# Residue replacements in a minibinder against holo-[acyl-carrier-protein] synthase

The starting design was an 89-residue minibinder that sat with two helices against holo-[acyl-carrier-protein] synthase from Bacillota. All structures and binding outcomes were estimated by computation, and none was measured.

Target: MYIGTDIIEIQRFEKLTAYESGLCRIFTKQELELTKDLSYAKKLETLAGKFAGKEATVKALGTGFDRNISFKDIEILKNEKGKPILNLHNKAKELSDELAISEYNISISHCSNYAIAMVILT

Starting design: SRAALVQAFKNFIIRQDAEAVDDLVPDHELEVEVELDDEDENLLRATGTVTTENGEYEKTYELYMDAGGSPDVLTAAAEFAVEAEEALQ

Predicted starting complex, target first:
Amino acid sequence: MYIGTDIIEIQRFEKLTAYESGLCRIFTKQELELTKDLSYAKKLETLAGKFAGKEATVKALGTGFDRNISFKDIEILKNEKGKPILNLHNKAKELSDELAISEYNISISHCSNYAIAMVILT
Amino acid sequence: SRAALVQAFKNFIIRQDAEAVDDLVPDHELEVEVELDDEDENLLRATGTVTTENGEYEKTYELYMDAGGSPDVLTAAAEFAVEAEEALQ
């Protein structure tokens, strides 16, 4: 069982929205598409939560950037009930397989100032 | 190895600064130096210098490379690039 948590201050995260290519380096097109109809404040909270989820996943995997894992390799979408769903791709998926991980569990919460995520990989 | 992990994290910091500045500051030269703190083995200190025809902007900031430090890297790179753009208008 692998566990990771992360918290991010949304105002600091907001600076990443200053340029679109920064968002495109972090988020997949599908992740960004899910936010297209949200108000600015809700979009910011949602993306900050996903960012915290990506960081929590890197912590749970334990090796992060020395395996050339990109933030886009950690994708967080939603099921039909709005529950976050964690998908791993490329190098993140390869490491997950090496660790014999078969289940990805994620929970995200936020208020106006902070977003927090918890990831459990089993 | 620990040395390889430290170097990978330094390279990550440098790459993020370069990508953020490339997006926001036209016609620049960029220098980034990253050093590990003498006493805290998880603390890195980055000094970025952006130079354009309008001047030079320099900032030093601290980053922790233990598990989960990378959100601050992306945010710090964005802050540095925005500040450089504003300073060098």
């Amino acid at each position: 069982m692998y566990i990771g948590t992360d918290i991010i201050e949304i105002q600091r995260f907001e600076k990443l929205t200053a340029y679109e290519s920064g968002l495109c380096r972090i988020f997949t097109k599908q992740e960004l598409e899910l936010t297209k109809d949200l108000s600015y404040a809700k979009k910011l909270e949602t993306l900050a939560g996903k960012f915290a989820g990506k960081e929590a996943t890197v912590k749970a995997l334990g090796t992060g950037f020395d395996r050339n894992i990109s933030f886009k390799d950690i994708e967080i979408l939603k099921n039909e009930k709005g529950k976050p769903i964690l998908n791993l791709h490329n190098k993140a998926k390869e490491l997950s397989d090496e660790l014999a991980i078969s289940e990805y569990n994620i929970s995200i919460s936020h208020c106006s100032n902070y977003a927090i995520a918890m990831v459990i990989l089993t | 190895s620990r040395a390889a992990l430290v170097q990978a994290f330094k390279n990550f910091i440098i790459r993020q600064d370069a990508e953020a500045v490339d997006d926001l500051v036209p016609d620049h030269e960029l220098e980034v130096e990253v050093e590990l703190d003498d006493e805290d083995e998880n603390l890195l200190r980055a000094t970025g210098t952006v130079t354009t025809e309008n001047g030079e902007y320099e900032k030093t900031y601290e980053l922790y490379m233990d598990a989960g430090g990378s959100p601050d890297v992306l945010t710090a790179a964005a802050e540095f690039a925005v500040e450089a753009e504003e300073a060098l208008q």

On the binder's first helix, Phe12 rested on target Phe65, while Glu19 and Asp23 formed salt bridges with target Arg25. On the second, Pro71 and Leu74 met a largely hydrophobic patch around target Phe51, Ser70 hydrogen-bonded to target Glu55, and Asp72 and Glu79 paired with target Arg12.

## 1. Q16M+E19I+S70F+A76H

As far as binding the target went, Q16M+E19I+S70F+A76H was predicted to be detrimental. The design could not be placed reliably. Binder Ile19 could not reproduce the salt bridge to target Arg25, nor Phe70 the hydrogen bond to target Glu55, although neither loss could be blamed individually. The starting sequence remained the working design.

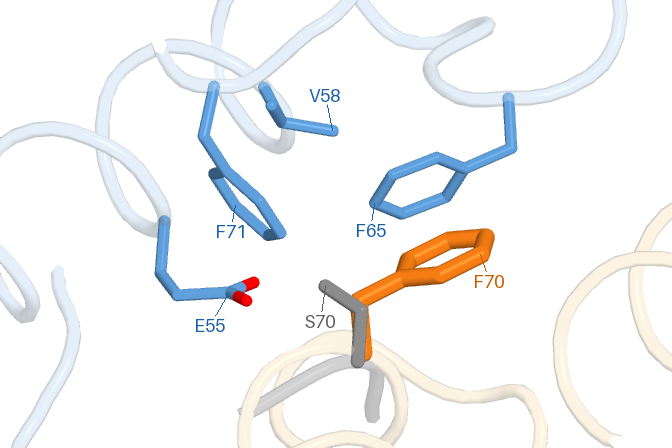
S70F overlaid on the earlier pose, with the old side chain gray, the new one orange and target Glu55, Val58, Phe65 and Phe71 blue. These views use one predicted model apiece and draw its polar contacts as dashes; the text follows the consensus of the predictions, so the two can differ.

## 2. D23A

With D23A introduced, binding was expected to stay about the same. Binder Ala23 still touched target Tyr19 but gave up the hydrogen bond to Ser21 and the salt bridge to Arg25, suggesting that these were dispensable. The replacement was not kept.

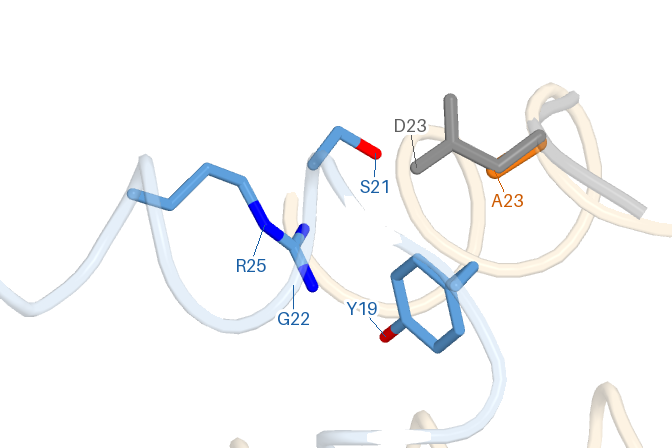
D23A beside target Tyr19, Ser21, Gly22 and Arg25.

## 3. D23K

In this binder, D23K reduced predicted binding, and no dependable pose emerged. Since alanine had been tolerated, losing the acid was an unlikely cause. More plausibly, the long, positive lysine was unwelcome beside target Arg25. Binder Asp23 was retained.

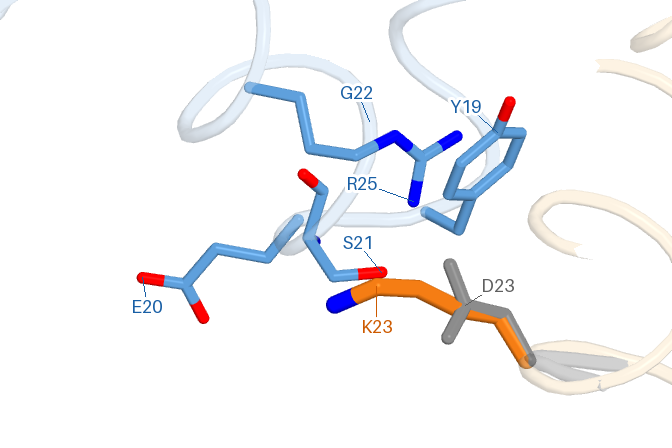
D23K overlaid on the earlier pose, near target Tyr19, Ser21 and Arg25.

## 4. P71L

For binding to the target, P71L was predicted to be highly beneficial. Near the start of the binder's second helix, proline had touched target Phe51 and Glu55, whereas leucine reached Ile8, Arg12, Phe13 and Phe51. The larger hydrophobic side chain probably filled this patch better.

The pose also shifted. Binder Arg15 gained contact with target Asn68 and a hydrogen bond to the Ile69 backbone, while binder Asp23 and Glu79 lost their salt bridges. This became the working design.

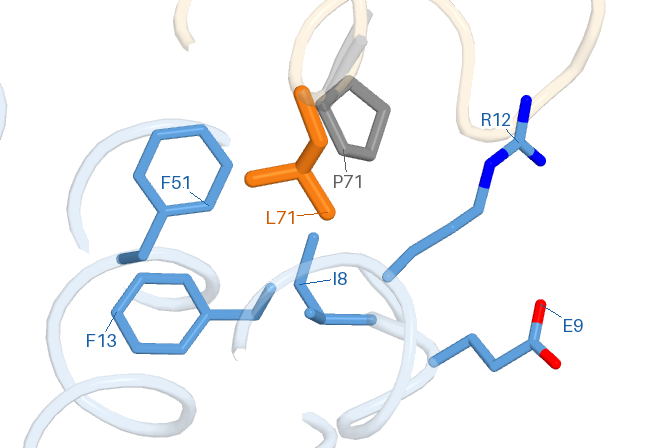
P71L among target Ile8, Arg12, Phe13 and Phe51, with the old binder overlaid on the new pose.

## 5. M65L

Introducing M65L left the expected binding about the same. In a binder loop, Leu65 reached target Phe65, which methionine had not consistently touched, and binder Phe9 met the same ring. Binder Arg15 meanwhile left target Asn68, perhaps offsetting the added packing. The working design was unchanged.

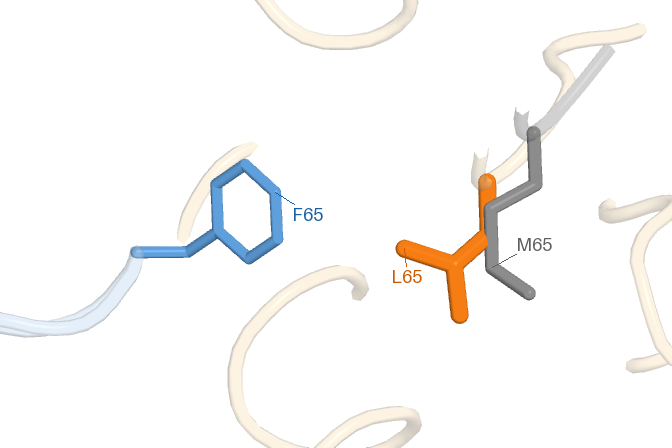
Binder replacement M65L next to target Phe65.

## 6. L24Q+D66Y+S70R

L24Q+D66Y+S70R sharply reduced modelled binding and left the pose uncertain. Binder Leu24 had rested on target Ser21, Asp66 had paired with target Arg12, and Ser70 had hydrogen-bonded to target Glu55. Removing the acid or crowding the serine's site could each have contributed. The design was discarded.

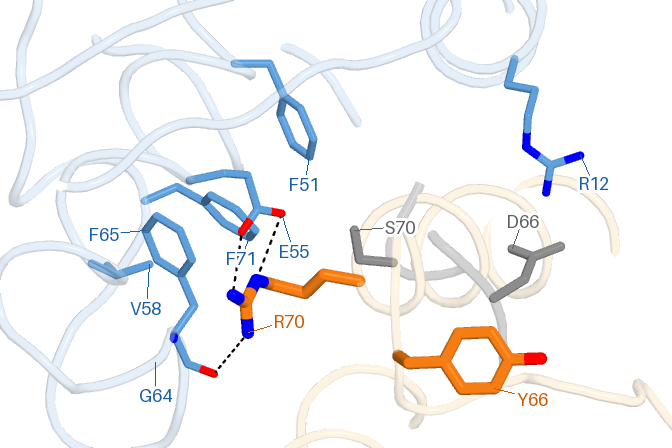
S70R and D66Y with target Arg12, Phe51, Glu55, Phe65 and Phe71.

## 7. F12M+R15Y+S70N+T75W

As far as binding went, F12M+R15Y+S70N+T75W was predicted to be strongly detrimental. Binder Met12 kept target Phe71 but lost Phe65, and Tyr15 lay against target Arg67 without the arginine's backbone hydrogen bond. Binder Asn70 still bonded to target Glu55, while Trp75 added target Ala18 but lost a hydrogen bond to the Leu16 backbone. The lost aromatic contact and hydrogen bonds may have mattered together. None of these replacements was kept.

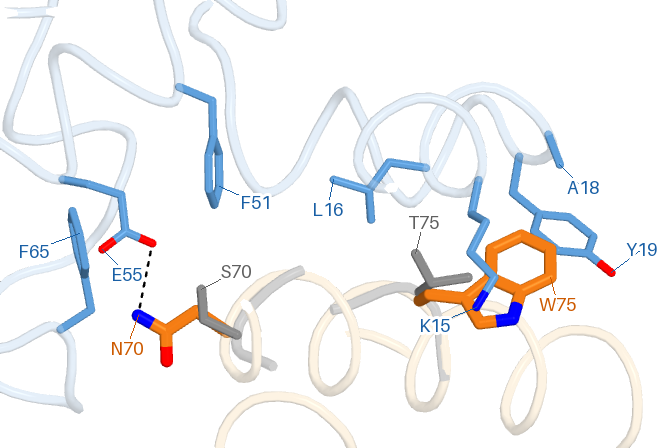
T75W and S70N with target Lys15, Leu16, Ala18, Tyr19 and Glu55.

## 8. A8G+D72I+L74G

With A8G+D72I+L74G introduced, binding was expected to weaken greatly, and the binder had no convincing placement. Binder Ala8 had made no lasting contact, but Asp72 had paired with target Arg12, and Leu74 had covered target Leu16, Ile26, Phe51 and Phe71. Besides removing those side chains, the design put glycine into both helices, which may have destabilized them. It was set aside.

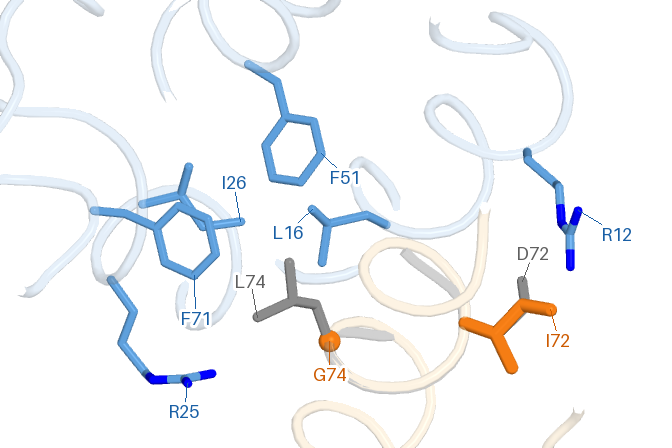
L74G and D72I overlaid on the earlier pose, with target Arg12, Leu16, Ile26, Phe51 and Phe71.

## 9. D66Y

On its own, D66Y reduced predicted binding. The binder's loop aspartate had formed a salt bridge with target Arg12, whereas tyrosine found no stable partner. Nearby packing was partly rearranged, but the lost charge pair was the simplest explanation. Binder Asp66 was retained.

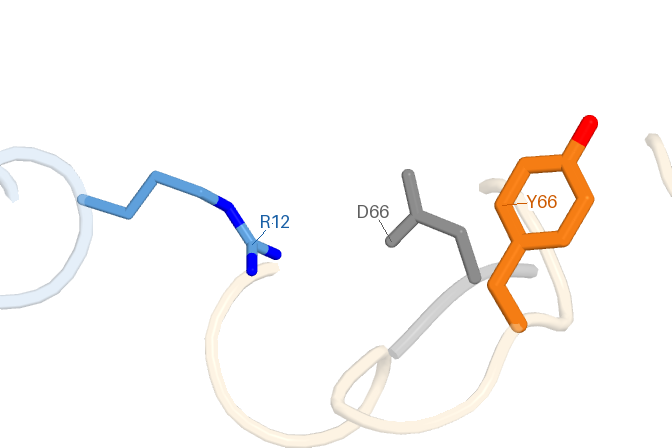
D66Y near target Arg12.

## 10. S70P+L71V+L74Y+A78D

In terms of binding, S70P+L71V+L74Y+A78D was computed to be very detrimental. Binder Pro70 traded the hydrogen bond to target Glu55 for packing, Val71 and Tyr74 kept their predecessors' partners, and Asp78 gained a salt bridge to target Arg25. On the first helix, binder Phe12 lost target Phe71 and Arg15 lost its backbone hydrogen bond. The contacts did not readily explain so large a decline. The working design stood.

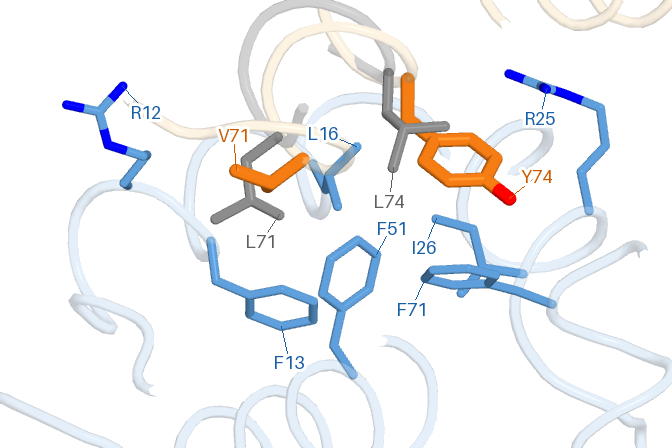
L71V and L74Y among target Arg12, Phe13, Leu16, Ile26, Phe51 and Phe71.

## 11. D17F+E41P+M65L

When D17F+E41P+M65L was introduced, binding was predicted to improve. Binder positions 17 and 41 made no persistent target contact before or after. Binder Leu65, Leu5 and Phe9 gathered on target Phe65, and binder Val82 reached target Tyr19, while binder Arg15 lost its hold on target Asn68 and Ile69. Because M65L alone had been neutral, the other replacements presumably helped indirectly, perhaps through the binder's conformation. All three entered the working design.

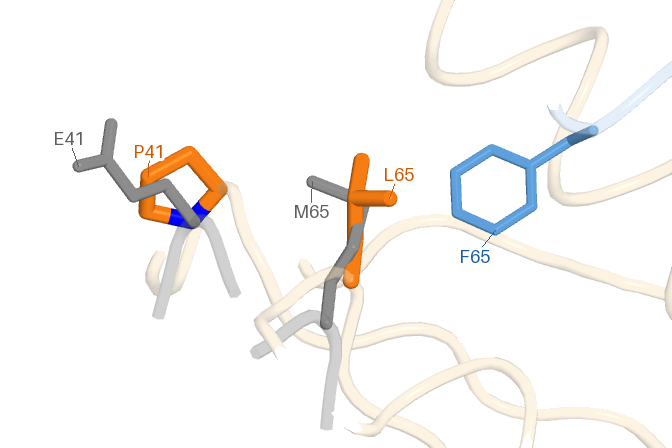
Binder replacements M65L and E41P, shown with target Phe65.

## 12. D72Y

In this binder, D72Y lowered modelled binding. On the second helix, tyrosine lay against target Arg12 and hydrogen-bonded to it, but the aspartate's salt bridge was gone, as was the one from binder Asp66. This arginine apparently preferred a negative partner to a neutral aromatic one. Binder Asp72 was kept.

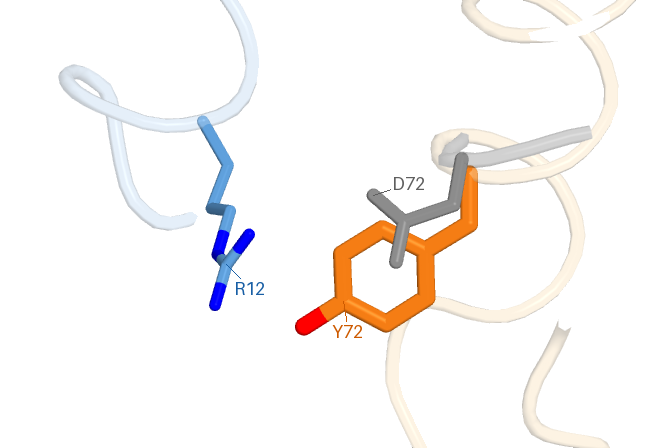
D72Y beside target Arg12.

## 13. Y57F+A67E+G69A+L74A

As far as binding the target went, Y57F+A67E+G69A+L74A was predicted to be beneficial. In the binder's loop, Glu67 gained a salt bridge to target Lys59, despite lying near the like-charged Asp6. Binder Ala69 grazed target Phe65 and may have steadied the second helix, while Phe57, in a strand, stayed clear of the target.

Binder Ala74 only brushed the hydrophobic patch that leucine had covered, so bulk there was not essential in this combination. No single replacement could be credited, and all four joined the working design.

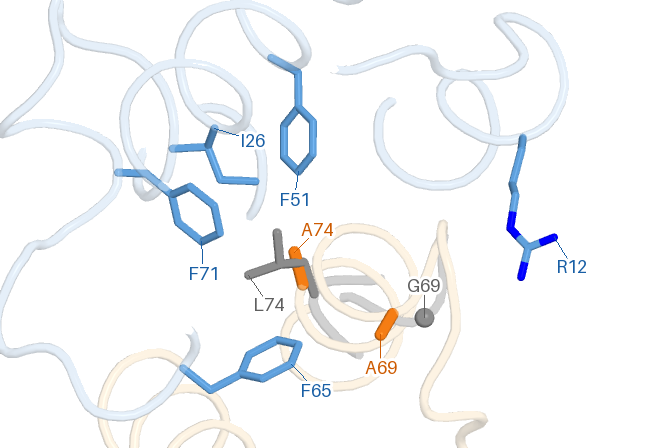
L74A and G69A with target Arg12, Ile26, Phe51, Phe65 and Phe71.

## 14. F12G+R15Y+L71V

With F12G+R15Y+L71V introduced, binding was expected to weaken. Binder Gly12 scarcely reached target Phe65, and binder Leu5, Ala8 and Phe9 also lost that ring. Binder Tyr15 exchanged backbone hydrogen bonds for packing on target Asp66 and Arg67, while Val71 swapped target Leu16 for Ile8. Disruption of the cluster around target Phe65 was a plausible cause, though not an isolated one. The design was dropped.

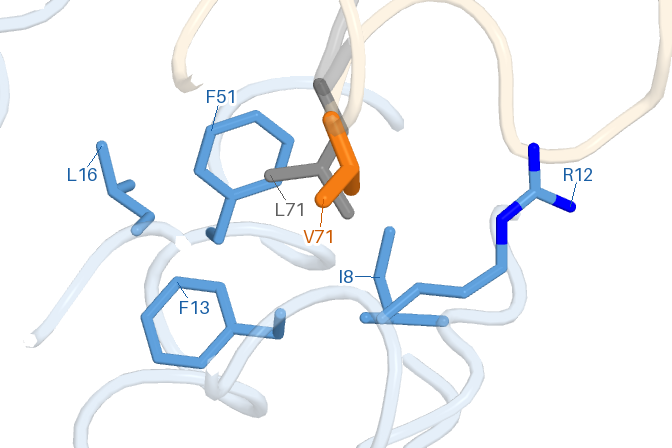
L71V among target Ile8, Arg12, Phe13, Leu16 and Phe51.

## 15. R15K

R15K did not appreciably alter predicted binding. Binder Arg15 had hydrogen-bonded to the backbone of target Phe65 and Arg67, while sitting near the latter's positive charge. Lysine only skimmed target Arg67 and Asn68, so relief from repulsion may have balanced the lost bonds. The working design kept arginine.

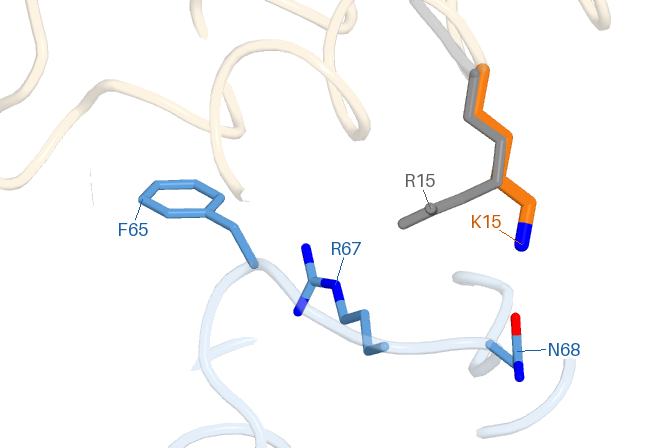
R15K near target Phe65, Arg67 and Asn68.

## 16. A8I+E79Y+V82N

For binding to the target, A8I+E79Y+V82N was predicted to be detrimental. Binder Tyr79 and Asn82 stayed on target Tyr19 and added hydrogen bonds to the Lys15 backbone and Ser21, respectively. However, binder Ile8, Leu5 and Phe9 all lost target Phe65, which may have outweighed those gains. The replacements were not adopted.

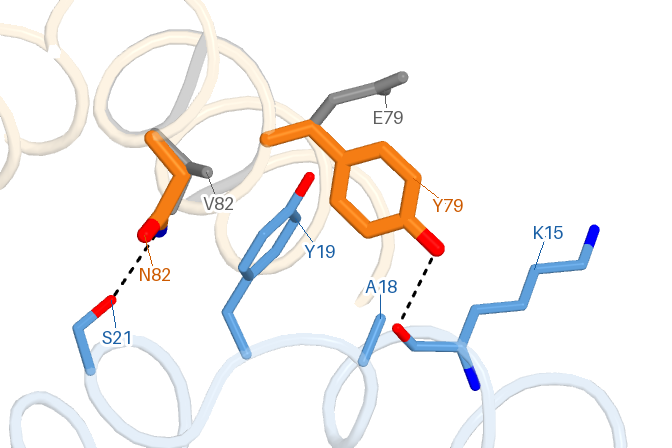
E79Y and V82N with target Lys15, Ala18, Tyr19 and Ser21.

## Final design and the target's preferences

Design 13 was the best overall, with a confidently modelled interface and far better predicted binding than the start. It carried D17F+E41P+Y57F+M65L+A67E+G69A+P71L+L74A.

Final design: SRAALVQAFKNFIIRQFAEAVDDLVPDHELEVEVELDDEDPNLLRATGTVTTENGEFEKTYELYLDEGASLDVATAAAEFAVEAEEALQ

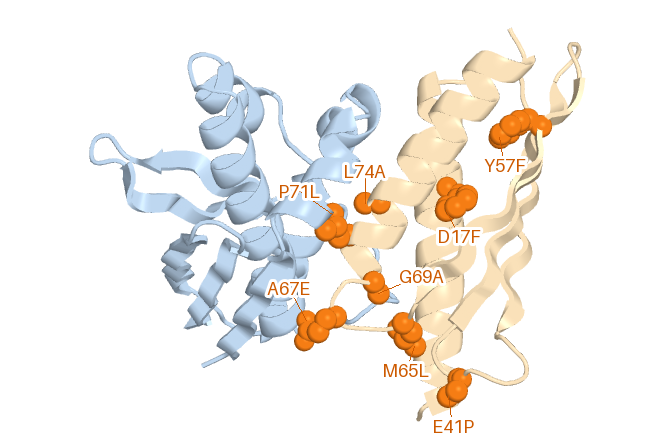
The final complex, with the target pale blue, the binder pale orange and side chains differing from the start as orange spheres.

The predictions most clearly favored leucine at binder position 71, against target Arg12, Phe13, Leu16 and Phe51. They also favored a hydrophobic cluster around target Phe65, supplied by binder Leu5, Ala8, Phe9, Phe12 and Leu65, although that evidence came mainly from combined replacements. Binder Ala78, Glu79 and Val82 completed the packing at target Tyr19.

Among polar positions, aspartate was preferred over tyrosine at binder 66 and 72, apparently to complement target Arg12, though only Asp72 held that salt bridge in the final model. Binder Glu67 paired with target Lys59, and the small Ser70 hydrogen-bonded to target Glu55. Every design that replaced this serine fared worse, but always with other changes present.

Binder position 23 tolerated alanine, and position 15 tolerated lysine. The predictions argued against lysine at position 23 beside target Arg25, against removing the acids that faced target Arg12, and, more tentatively, against adding helix glycines or gaining contacts elsewhere at the expense of target Phe65.